# Side-chain edits in a minibinder against a Bacteroides family 2 glycosyltransferase

The starting design was a helical minibinder of 85 residues, modelled against a surface of helices and loops on a glycosyltransferase family 2 protein from Bacteroides. All structures and effects on binding described here were computed rather than measured.

Target sequence: MKPFISIIIPVYNVAPFIKSCLHSVLNQTYKNIEIIIINDKTTDESISIIKDVLQKEAPSFPIKIIEHAENKGLSSARNTGIKNSRGEYLYFLDSDDEISTDCIETLSNRAKISCADIVIGDYIVQGSSDFFPPLELGTSIIKGNSKIIQAYMQEKFYVMAWNKLVRKEFIVKNNLYFKNNLIHEDCLWSFQCACKAEIIDIIKQTTYIYKIQKKSITSTLTFEKDFQMYKIILTEITNYANSLHLLNNKDVFSFIEEEKLRLLRKCIYAEHTDYIPTLYTLIRLLPHAKHYKILYWELFNVRNLIRDAHYFFSPRLAESYYKNVPEMQNKYSSKKRKAIGFYKHLIKLLICDIRNK

Starting design: GRHVLEPYNNPHLRKGNKKFFDGIDYLLASKDFRKALREKGVDVEKMTFEEFSKVLQEYVKTLPSRKRKRFLRSYEDVKRFFDSL

Predicted starting complex, target first:
């Protein structure tokens, strides 16, 4: 009756945080659990602290510490946890965070009721005054893959891999492992999960405490490395959607095009405009929605039409147009009366493009 | 400090911060404002909000009244984001 839950905790150099993280798991009201700790070749006291806590607390439920021979990264550590888990459901917990005392009980009770592929709790943030959007949906069950895709692509629930109770069979059946050597890996993984899930259960209750560090892996990335990671993500989400025949889904198309535009904005605003030709070459190689569908969806949605009109130009004009999308969105889509100016501008550009072929 | 462009690098900040992103997009879409940042030697990838604010305050003094008002409105949206932090 009570599902067996595997709590997966990747560990790499988290000595200041791991004690409170581990205590939050040991204090769970739900007892039908195992804990799988993946030591990703930590170099600090993280593992000795874990062993000391476990010796003092002497918990009655199973605990595994799995050793990596070298540092393989977060994706590999999570995949090791998945492959060594016995739980009907898996729960990903980052080693620098904490969970509420009733986290697993709350999520597992919902899993029994909804039979969800994924049960998602809400979270709060500590250690940063940055605004992080909470779950916008109230407690609800989303049944049906098309509705789940719509909700995810409209960003109704968060991309983070943690604080989700995920059915192991769902992961294994759909090959939903984390891509190795990828930073921002949760962006790809959560996209893939949304494309496959048939039932998601959302609980508007805080079950997770996300702790922000001053020096994170993302805050120390070079522009080049970050750009290459997002190039991989764009390619992977687009090809995945294509393999599932989702490129002509309005919400999927718009989500992917916003990811492209976000990467363009990073290039412009970080003043790395020399990366734009590489980005645009990728954009033109990637499959997308059919042109008549883009027109149908966007002809009277000026902000989106500005974003996507480049698909209708010759290659020579298309990149030059695309570089100016952020500026044109600001100029023409800030008020509805300004939209007429864009339609006139677009007509002039199309005529000019035809004449200069 | 807090980097002005960090939210573009952090997918967890993407949703729910529309006014911030619209505001920062408007301000940084200005080629002249980006030039002002470069002339002050500000590293755009590491630019803190404090550095951004100082350069913007000087830059808006150079603008016609209507453009100045639009820049200040967009700045208020970005500032509210950082003040809420």
């Amino acid at each position: 009756m009570k599902p067996f839950i595997s709590i997966i905790i990747p560990v790499y150099n988290v000595a200041p945080f791991i004690k409170s993280c581990l205590h939050s798991v040991l204090n769970q009201t739900y007892k039908n659990i195992e804990i799988i700790i993946i030591n990703d070749k930590t170099t600090d006291e993280s593992i000795s602290i874990i062993k000391d806590v476990l010796q003092k607390e002497a918990p009655s439920f199973p605990i595994k510490i799995i050793e990596h021979a070298e540092n393989k990264g977060l994706s590999s550590a999570r995949n090791t946890g998945i492959k060594n888990s016995r739980g009907e459901y898996l729960y990903f917990l980052d080693s620098d965070d904490e969970i509420s005392t009733d986290c697993i009980e709350t999520l597992s009770n919902r899993a029994k009721i909804s039979c969800a592929d994924i049960v998602i709790g809400d979270y709060i943030v500590q250690g940063s005054s940055d605004f992080f959007p909470p779950l916008e949906l109230g407690t609800s069950i989303i049944k049906g893959n098309s509705k789940i895709i719509q909700a995810y692509m409209q960003e109704k629930f968060y991309v983070m891999a943690w604080n989700k109770l995920v059915r192991k069979e769902f992961i294994v059946k759909n090959n939903l492992y984390f891509k190795n050597n990828l930073i921002h890996e949760d962006c790809l993984w959560s996209f893939q999960c949304a494309c496959k899930a048939e039932i998601i259960d959302i609980i508007k209750q805080t079950t997770y405490i996300y702790k922000i560090q001053k020096k994170s892996i993302t805050s120390t990335l070079t522009f080049e490395k970050d750009f290459q990671m997002y190039k991989i993500i764009l390619t992977e989400i687009t090809n995945y959607a294509n393999s599932l025949h989702l490129l002509n889904n309005k919400d999927v198309f718009s989500f992917i095009e916003e990811e492209k535009l976000r990467l363009l904005r990073k290039c412009i605003y970080a003043e790395h405009t020399d990366y734009i030709p590489t980005l645009y070459t990728l954009i033109r190689l990637l499959p997308h929605a059919k042109h008549y569908k883009i027109l149908y969806w966007e002809l009277f949605n000026v902000r989106n039409l500005i974003r996507d009109a480049h698909y209708f130009f010759s290659p020579r004009l298309a990149e030059s147009y695309y570089k100016n999308v952020p500026e044109m969105q600001n100029k023409y889509s800030s008020k509805k009366r300004k939209a007429i100016g864009f339609y006139k501008h677009l007509i002039k550009l199309l005529i000019c493009d035809i004449r200069n072929k | 400090g807090r980097h002005v462009l960090e939210p573009y690098n952090n997918p967890h900040l993407r949703k729910g911060n529309k006014k911030f992103f619209d505001g920062i997009d408007y301000l940084l879409a200005s080629k002249d404002f980006r030039k002002a940042l470069r002339e002050k030697g500000v590293d755009v990838e590491k630019m803190t909000f404090e550095e951004f604010s100082k350069v913007l305050q000087e830059y808006v003094k150079t603008l016609p009244s209507r453009k100045r008002k639009r820049f200040l409105r967009s700045y208020e949206d970005v500032k509210r984001f950082f003040d809420s932090l």

Binder residues L5, Y8, D25 and L28, from the first two helices, gathered around target Y269, and D25 also formed a salt bridge with target R265. The loop between these helices laid H12 and L13 against target F132 and paired R14 with target E155 and E259. Further along the binder, R34 and R38 met target E271, while F81 and L85 rested on target F131. Each variant was made from, and compared with, the best design up to that point, termed the reference.

1. With E to Q at position 6, predicted binding fell sharply. In the reference, this glutamate in the binder's first helix lay near the like charge of target D130. Glutamine removed the charge at almost the same size, which would ordinarily ease repulsion, yet the variant could not be placed reliably on the target. The contacts did not explain the loss, and the starting design remained the reference.

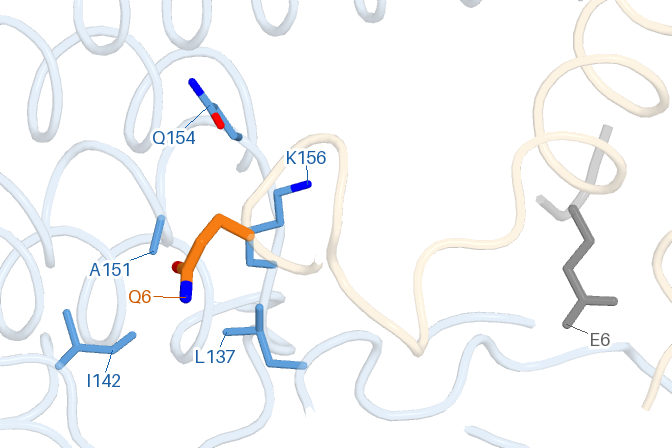
E to Q at binder position 6, overlaid on the reference pose, with the old side chain in gray, the new one in orange and target residues, including L137, Q154 and K156, in blue. Throughout, dashed lines are the polar contacts of just the one model drawn; the text counts only contacts that most of the models share.

2. The predicted affinity of the variant with L to R at position 13 came out far behind that of the reference. This loop leucine had lain against target F132, whereas the arginine variant had no dependable binding mode. A compact hydrocarbon side chain probably suited the aromatic surface better than a long, charged one that is costly to remove from water. Leucine was retained.

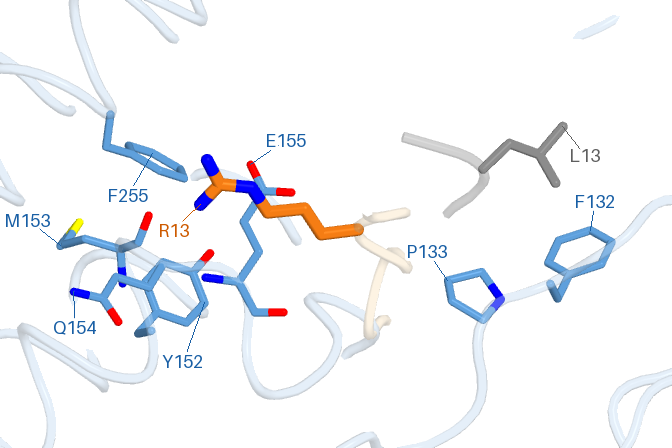
L to R at binder position 13, overlaid on the reference pose, with target F132, P133 and E155.

3. When introduced into the binder, A to G at position 29 greatly improved predicted binding. The alanine, in the second helix, had only grazed target Y269 and N330, and glycine made similarly faint contact with these and with target P326 and E327. The clearer changes lay elsewhere: binder I24 settled against target Y269, binder Y26 gained a backbone hydrogen bond with target N330, and binder R34 reached target I268. Meanwhile, binder N9 lost its hydrogen bond to target K266, and binder E45 its packing against target H272. Removing the methyl group, or loosening the backbone, may have let the helix seat more favorably. This variant became the reference.

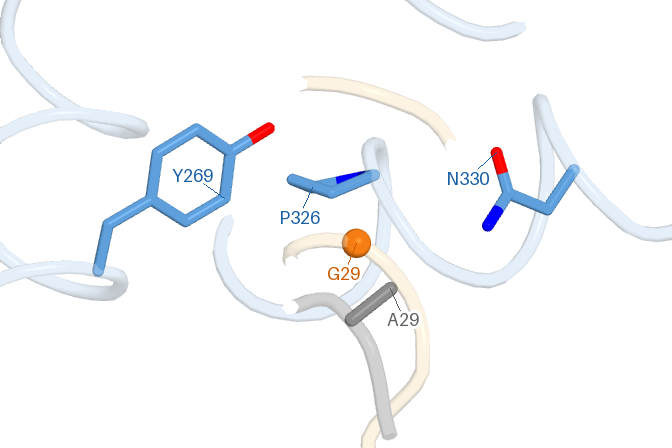
A to G at binder position 29, with target Y269, P326 and N330.

4. For K to F at position 15, modelled binding dropped steeply. The loop lysine had formed a salt bridge with target E136 and lain along target E155 and K156. With phenylalanine, no convincing complex emerged. A bulky aromatic ring may have fitted poorly among these charged residues, although that effect could not be separated from the loss of the ion pair. The edit was set aside.

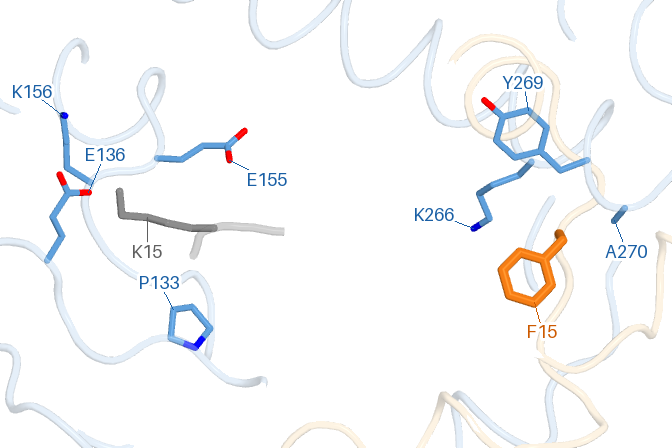
K to F at binder position 15, overlaid on the reference pose, with target E136, E155 and K156.

5. Set against the reference, the variant with R to I at position 34 was far behind in computed affinity. The arginine, in the third helix, had packed against target I268. Isoleucine might seem a natural partner for that residue, but the variant's placement became uncertain. The short, branched side chain possibly lacked the reach and flexibility of arginine, which was kept.

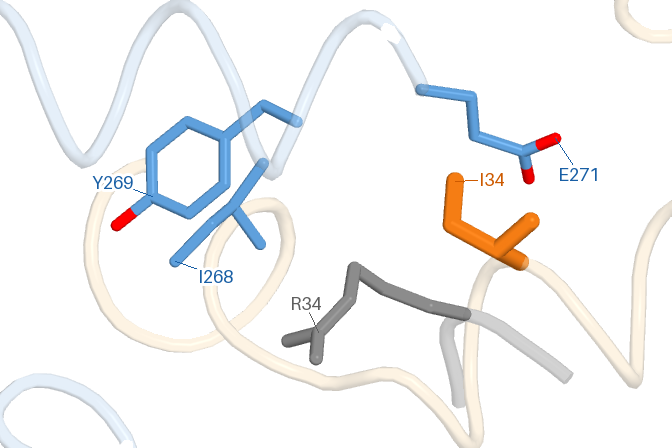
R to I at binder position 34, overlaid on the reference pose, with target I268, Y269 and E271.

6. Introducing R to Q at position 14 severely impaired predicted binding. Although close to the like charge of target R262, this loop arginine had formed salt bridges with target E155 and E259. Neutral glutamine could not form such ion pairs, and the variant found no well-defined position on the target. Attraction to the glutamates apparently outweighed the nearby repulsion, and the reference stood.

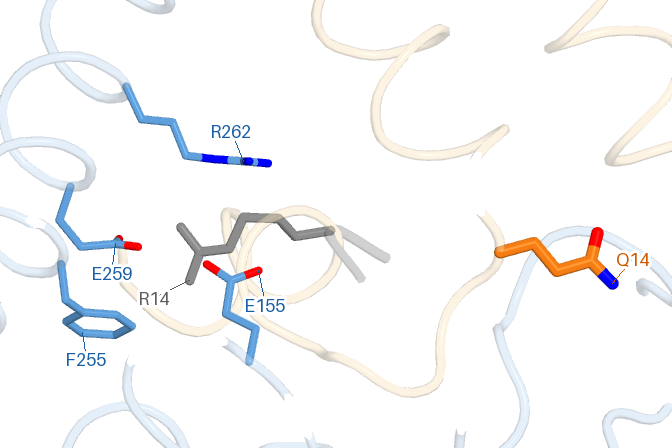
R to Q at binder position 14, overlaid on the reference pose, with target E155, E259 and R262.

7. With L to K at position 13 and E to Q at position 45, predicted binding went down markedly. Binder L13 had rested on target F131 and F132, and binder E45, in a later loop, had hydrogen-bonded to target H272. No reliable complex was obtained, and neither edit was kept. The result echoed that for arginine at position 13, suggesting that positive charge suited this aromatic patch poorly, but a contribution from position 45 could not be excluded.

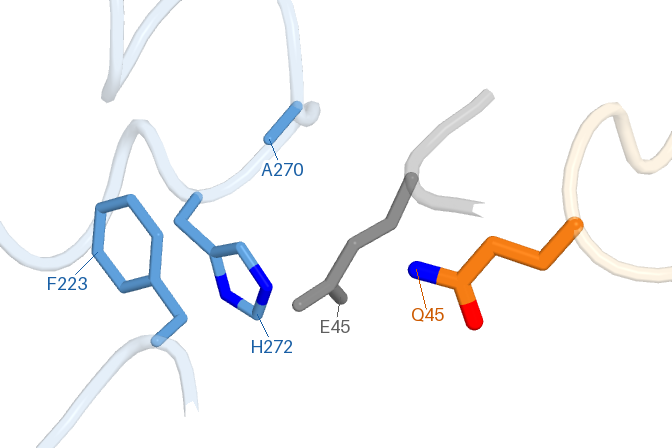
E to Q at binder position 45, overlaid on the reference pose, with target F223, A270 and H272.

8. The modelled affinity of the variant with D to F at position 25 fell far short of the reference. From the second helix, the aspartate had made a salt bridge with target R265 and hydrogen bonds with target Y269. Phenylalanine offered neither charge nor a hydrogen-bonding side chain, and the variant could not be positioned with confidence. Lost polar contacts and added bulk were both plausible causes. Aspartate was retained.

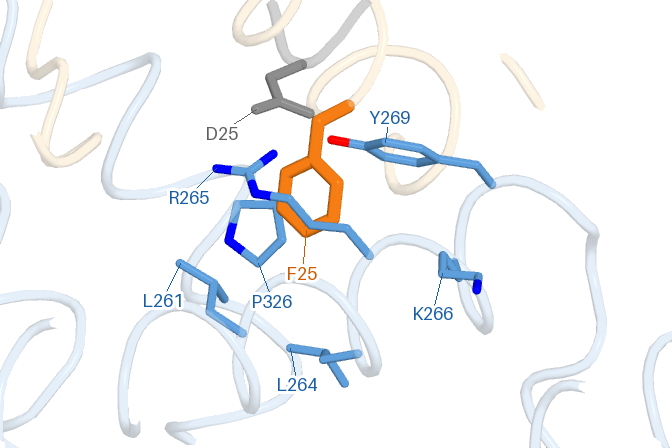
D to F at binder position 25, overlaid on the reference pose, with target R265, K266 and Y269.

9. Introduced together, P to L at position 7 and K to P at position 15 improved predicted binding. In the first helix, P7 had made no steady contact, and its replacement only brushed target F131. In the loop, P15 gave up the lysine's salt bridge with target E136, stayed against target E155 and reached target F157 and Y158. Binder H12 also gained packing against target D186, and binder N17 against target P133. Proline may have stiffened the loop while presenting a compact ring to the aromatic residues, but neither edit was tested alone. Both were carried into the new reference.

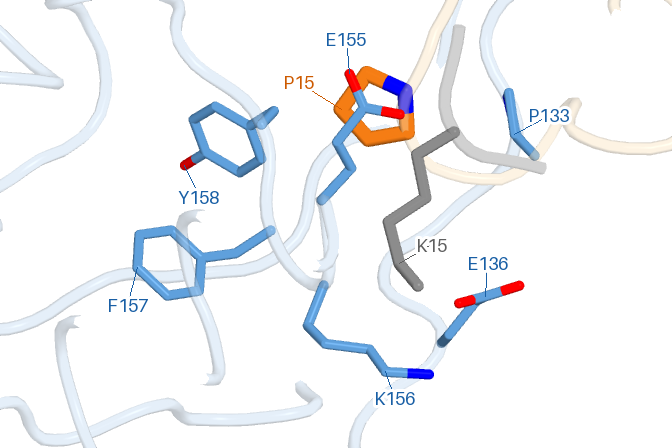
K to P at binder position 15, with target E136, E155, F157 and Y158.

10. After H to R at position 12 and L to F at position 28, predicted binding stayed about level. Binder residue 12 remained against target M160 and exchanged a hydrogen bond to target D186 for a salt bridge. Binder F28 lay on target Y269, as leucine had. However, binder L5, P11 and V44 lost their packing against target A270, H184 and E271, respectively, which perhaps offset any benefit from the ion pair. The reference was unchanged.

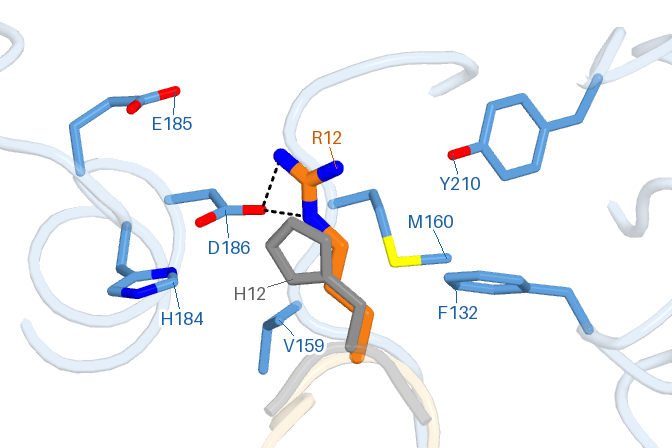
H to R at binder position 12, with target M160, H184 and D186.

11. The computed affinity of the variant with E to Q at position 6 and L to V at position 7 came out roughly even with the reference. Binder E6 by now lay against target T218 and S219, hydrogen-bonding to the latter's backbone, whereas glutamine only skimmed S219. Valine packed more fully against target F131, and binder R14 lost its packing against target E155. The glutamine that had been so costly in the starting design was thus tolerated here, possibly owing to its altered surroundings or the accompanying valine. Neither edit was adopted.

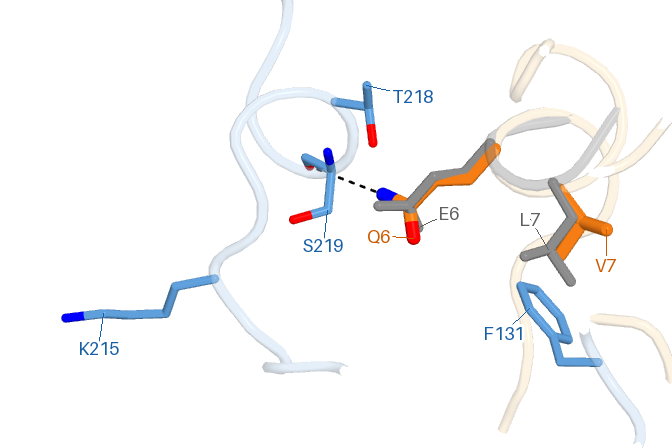
E to Q at binder position 6 and L to V at position 7, with target F131, T218 and S219.

12. In combination, R to M at position 14 and D to S at position 25 greatly weakened predicted binding. Binder R14 had been paired with target E155, and binder D25 with target R265, besides hydrogen-bonding to target Y269. With both charges removed, no trustworthy arrangement was found, and the variant was discarded. The effects could not be apportioned, but the earlier single edits likewise suggested that both salt bridges mattered.

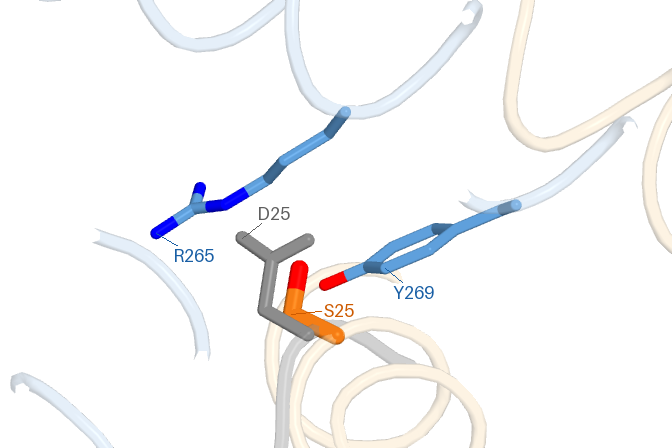
D to S at binder position 25, with target R265 and Y269.

13. With E to R at position 6 and R to Q at position 38, modelled binding was essentially unchanged. Binder R6 still lay against target S219, though without the hydrogen bond. In the third helix, Q38 replaced the salt bridge to target E271 with a hydrogen bond and packing. Binder P11 lost its packing against target H184 and Y230, and binder P15 against target Y158. Neither original charge appeared indispensable, at least in this pairing, and the reference was kept.

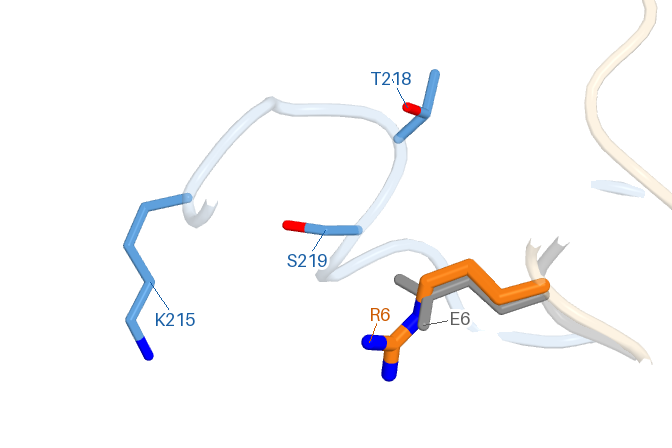
E to R at binder position 6, with target K215, T218 and S219.

14. In predicted affinity, the variant with N to F at position 9 and H to K at position 12 about matched the reference. Binder F9, in the first helix, stayed against target K266 and added a backbone hydrogen bond with target Y230. Binder K12 held on to target M160 but lost the histidine's contacts with target D186. Elsewhere, binder L85 gained packing against target D130, while binder P11 lost it against target H184. These gains and losses may have cancelled, and the edits were not carried forward.

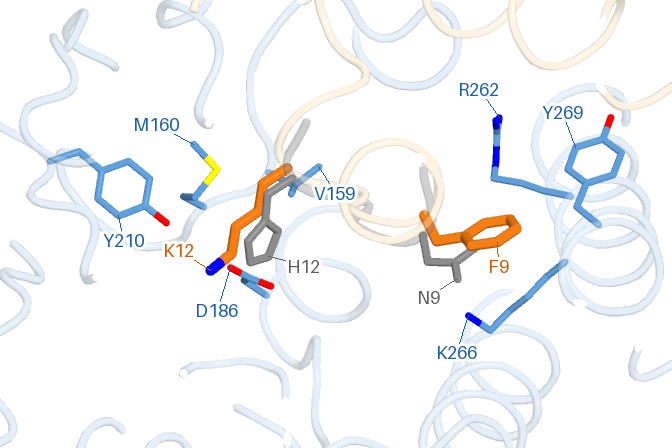
N to F at binder position 9 and H to K at position 12, with target M160, D186 and K266.

15. When made together, H to N at position 12 and R to S at position 34 strongly impaired predicted binding. Binder H12 had engaged target M160 and D186, and binder R34 had lain across target I268 and Y269. The variant had no credible bound arrangement and was dropped. Both replacements were smaller and may have failed to reach these surfaces, though neither could be singled out as the cause.

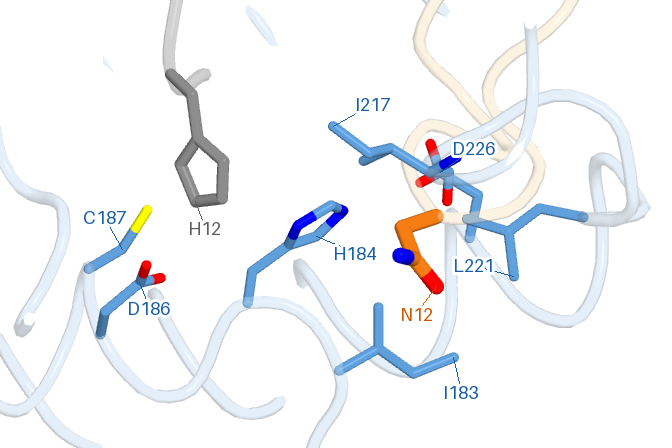
H to N at binder position 12, overlaid on the reference pose, with target H184, D186 and C187.

The best design overall was variant 9, which combined P to L at position 7, K to P at position 15 and A to G at position 29. Its interface was modelled with confidence, and it was predicted to bind far better than the starting design.

Final design: GRHVLELYNNPHLRPGNKKFFDGIDYLLGSKDFRKALREKGVDVEKMTFEEFSKVLQEYVKTLPSRKRKRFLRSYEDVKRFFDSL

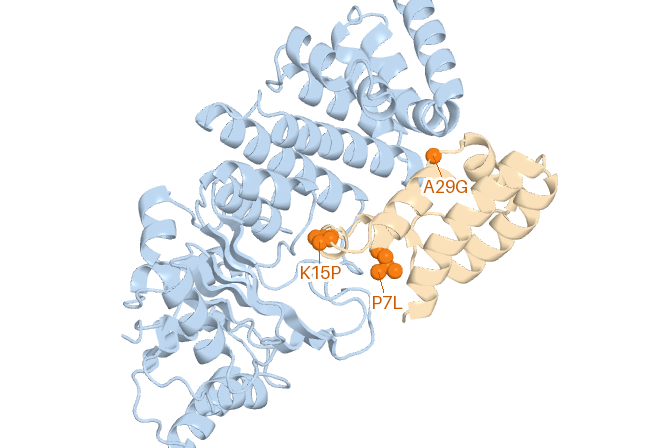
The whole final complex, with the target in pale blue, the binder in pale orange and the side chains that differ from the start as orange spheres.

Taken together, the predictions favored a binder that engaged two main regions. Around the target helix bearing R265, I268 and Y269, they favored aspartate at binder position 25 for its salt bridge and hydrogen bonds, a long arginine at 34, and glycine over alanine at 29. Binder L5, Y8, I24 and L28 supplied hydrophobic packing around target Y269. In the second region, they favored a binder loop with a nonpolar leucine at 13 against target F131 and F132, and a positively charged arginine at 14 beside target E155. Proline at binder position 15, facing target F157 and Y158, was favored in company with leucine at 7.

Binder positions 6, 7, 9, 28 and 38 accepted alternatives in paired edits without predicted gain, although tolerance at 6 depended on context. Position 12 accommodated histidine, arginine or lysine, each of which reached target M160. The predictions argued against positive charge at 13, neutral replacements at 14 or 25, phenylalanine at 15 and a shorter side chain at 34.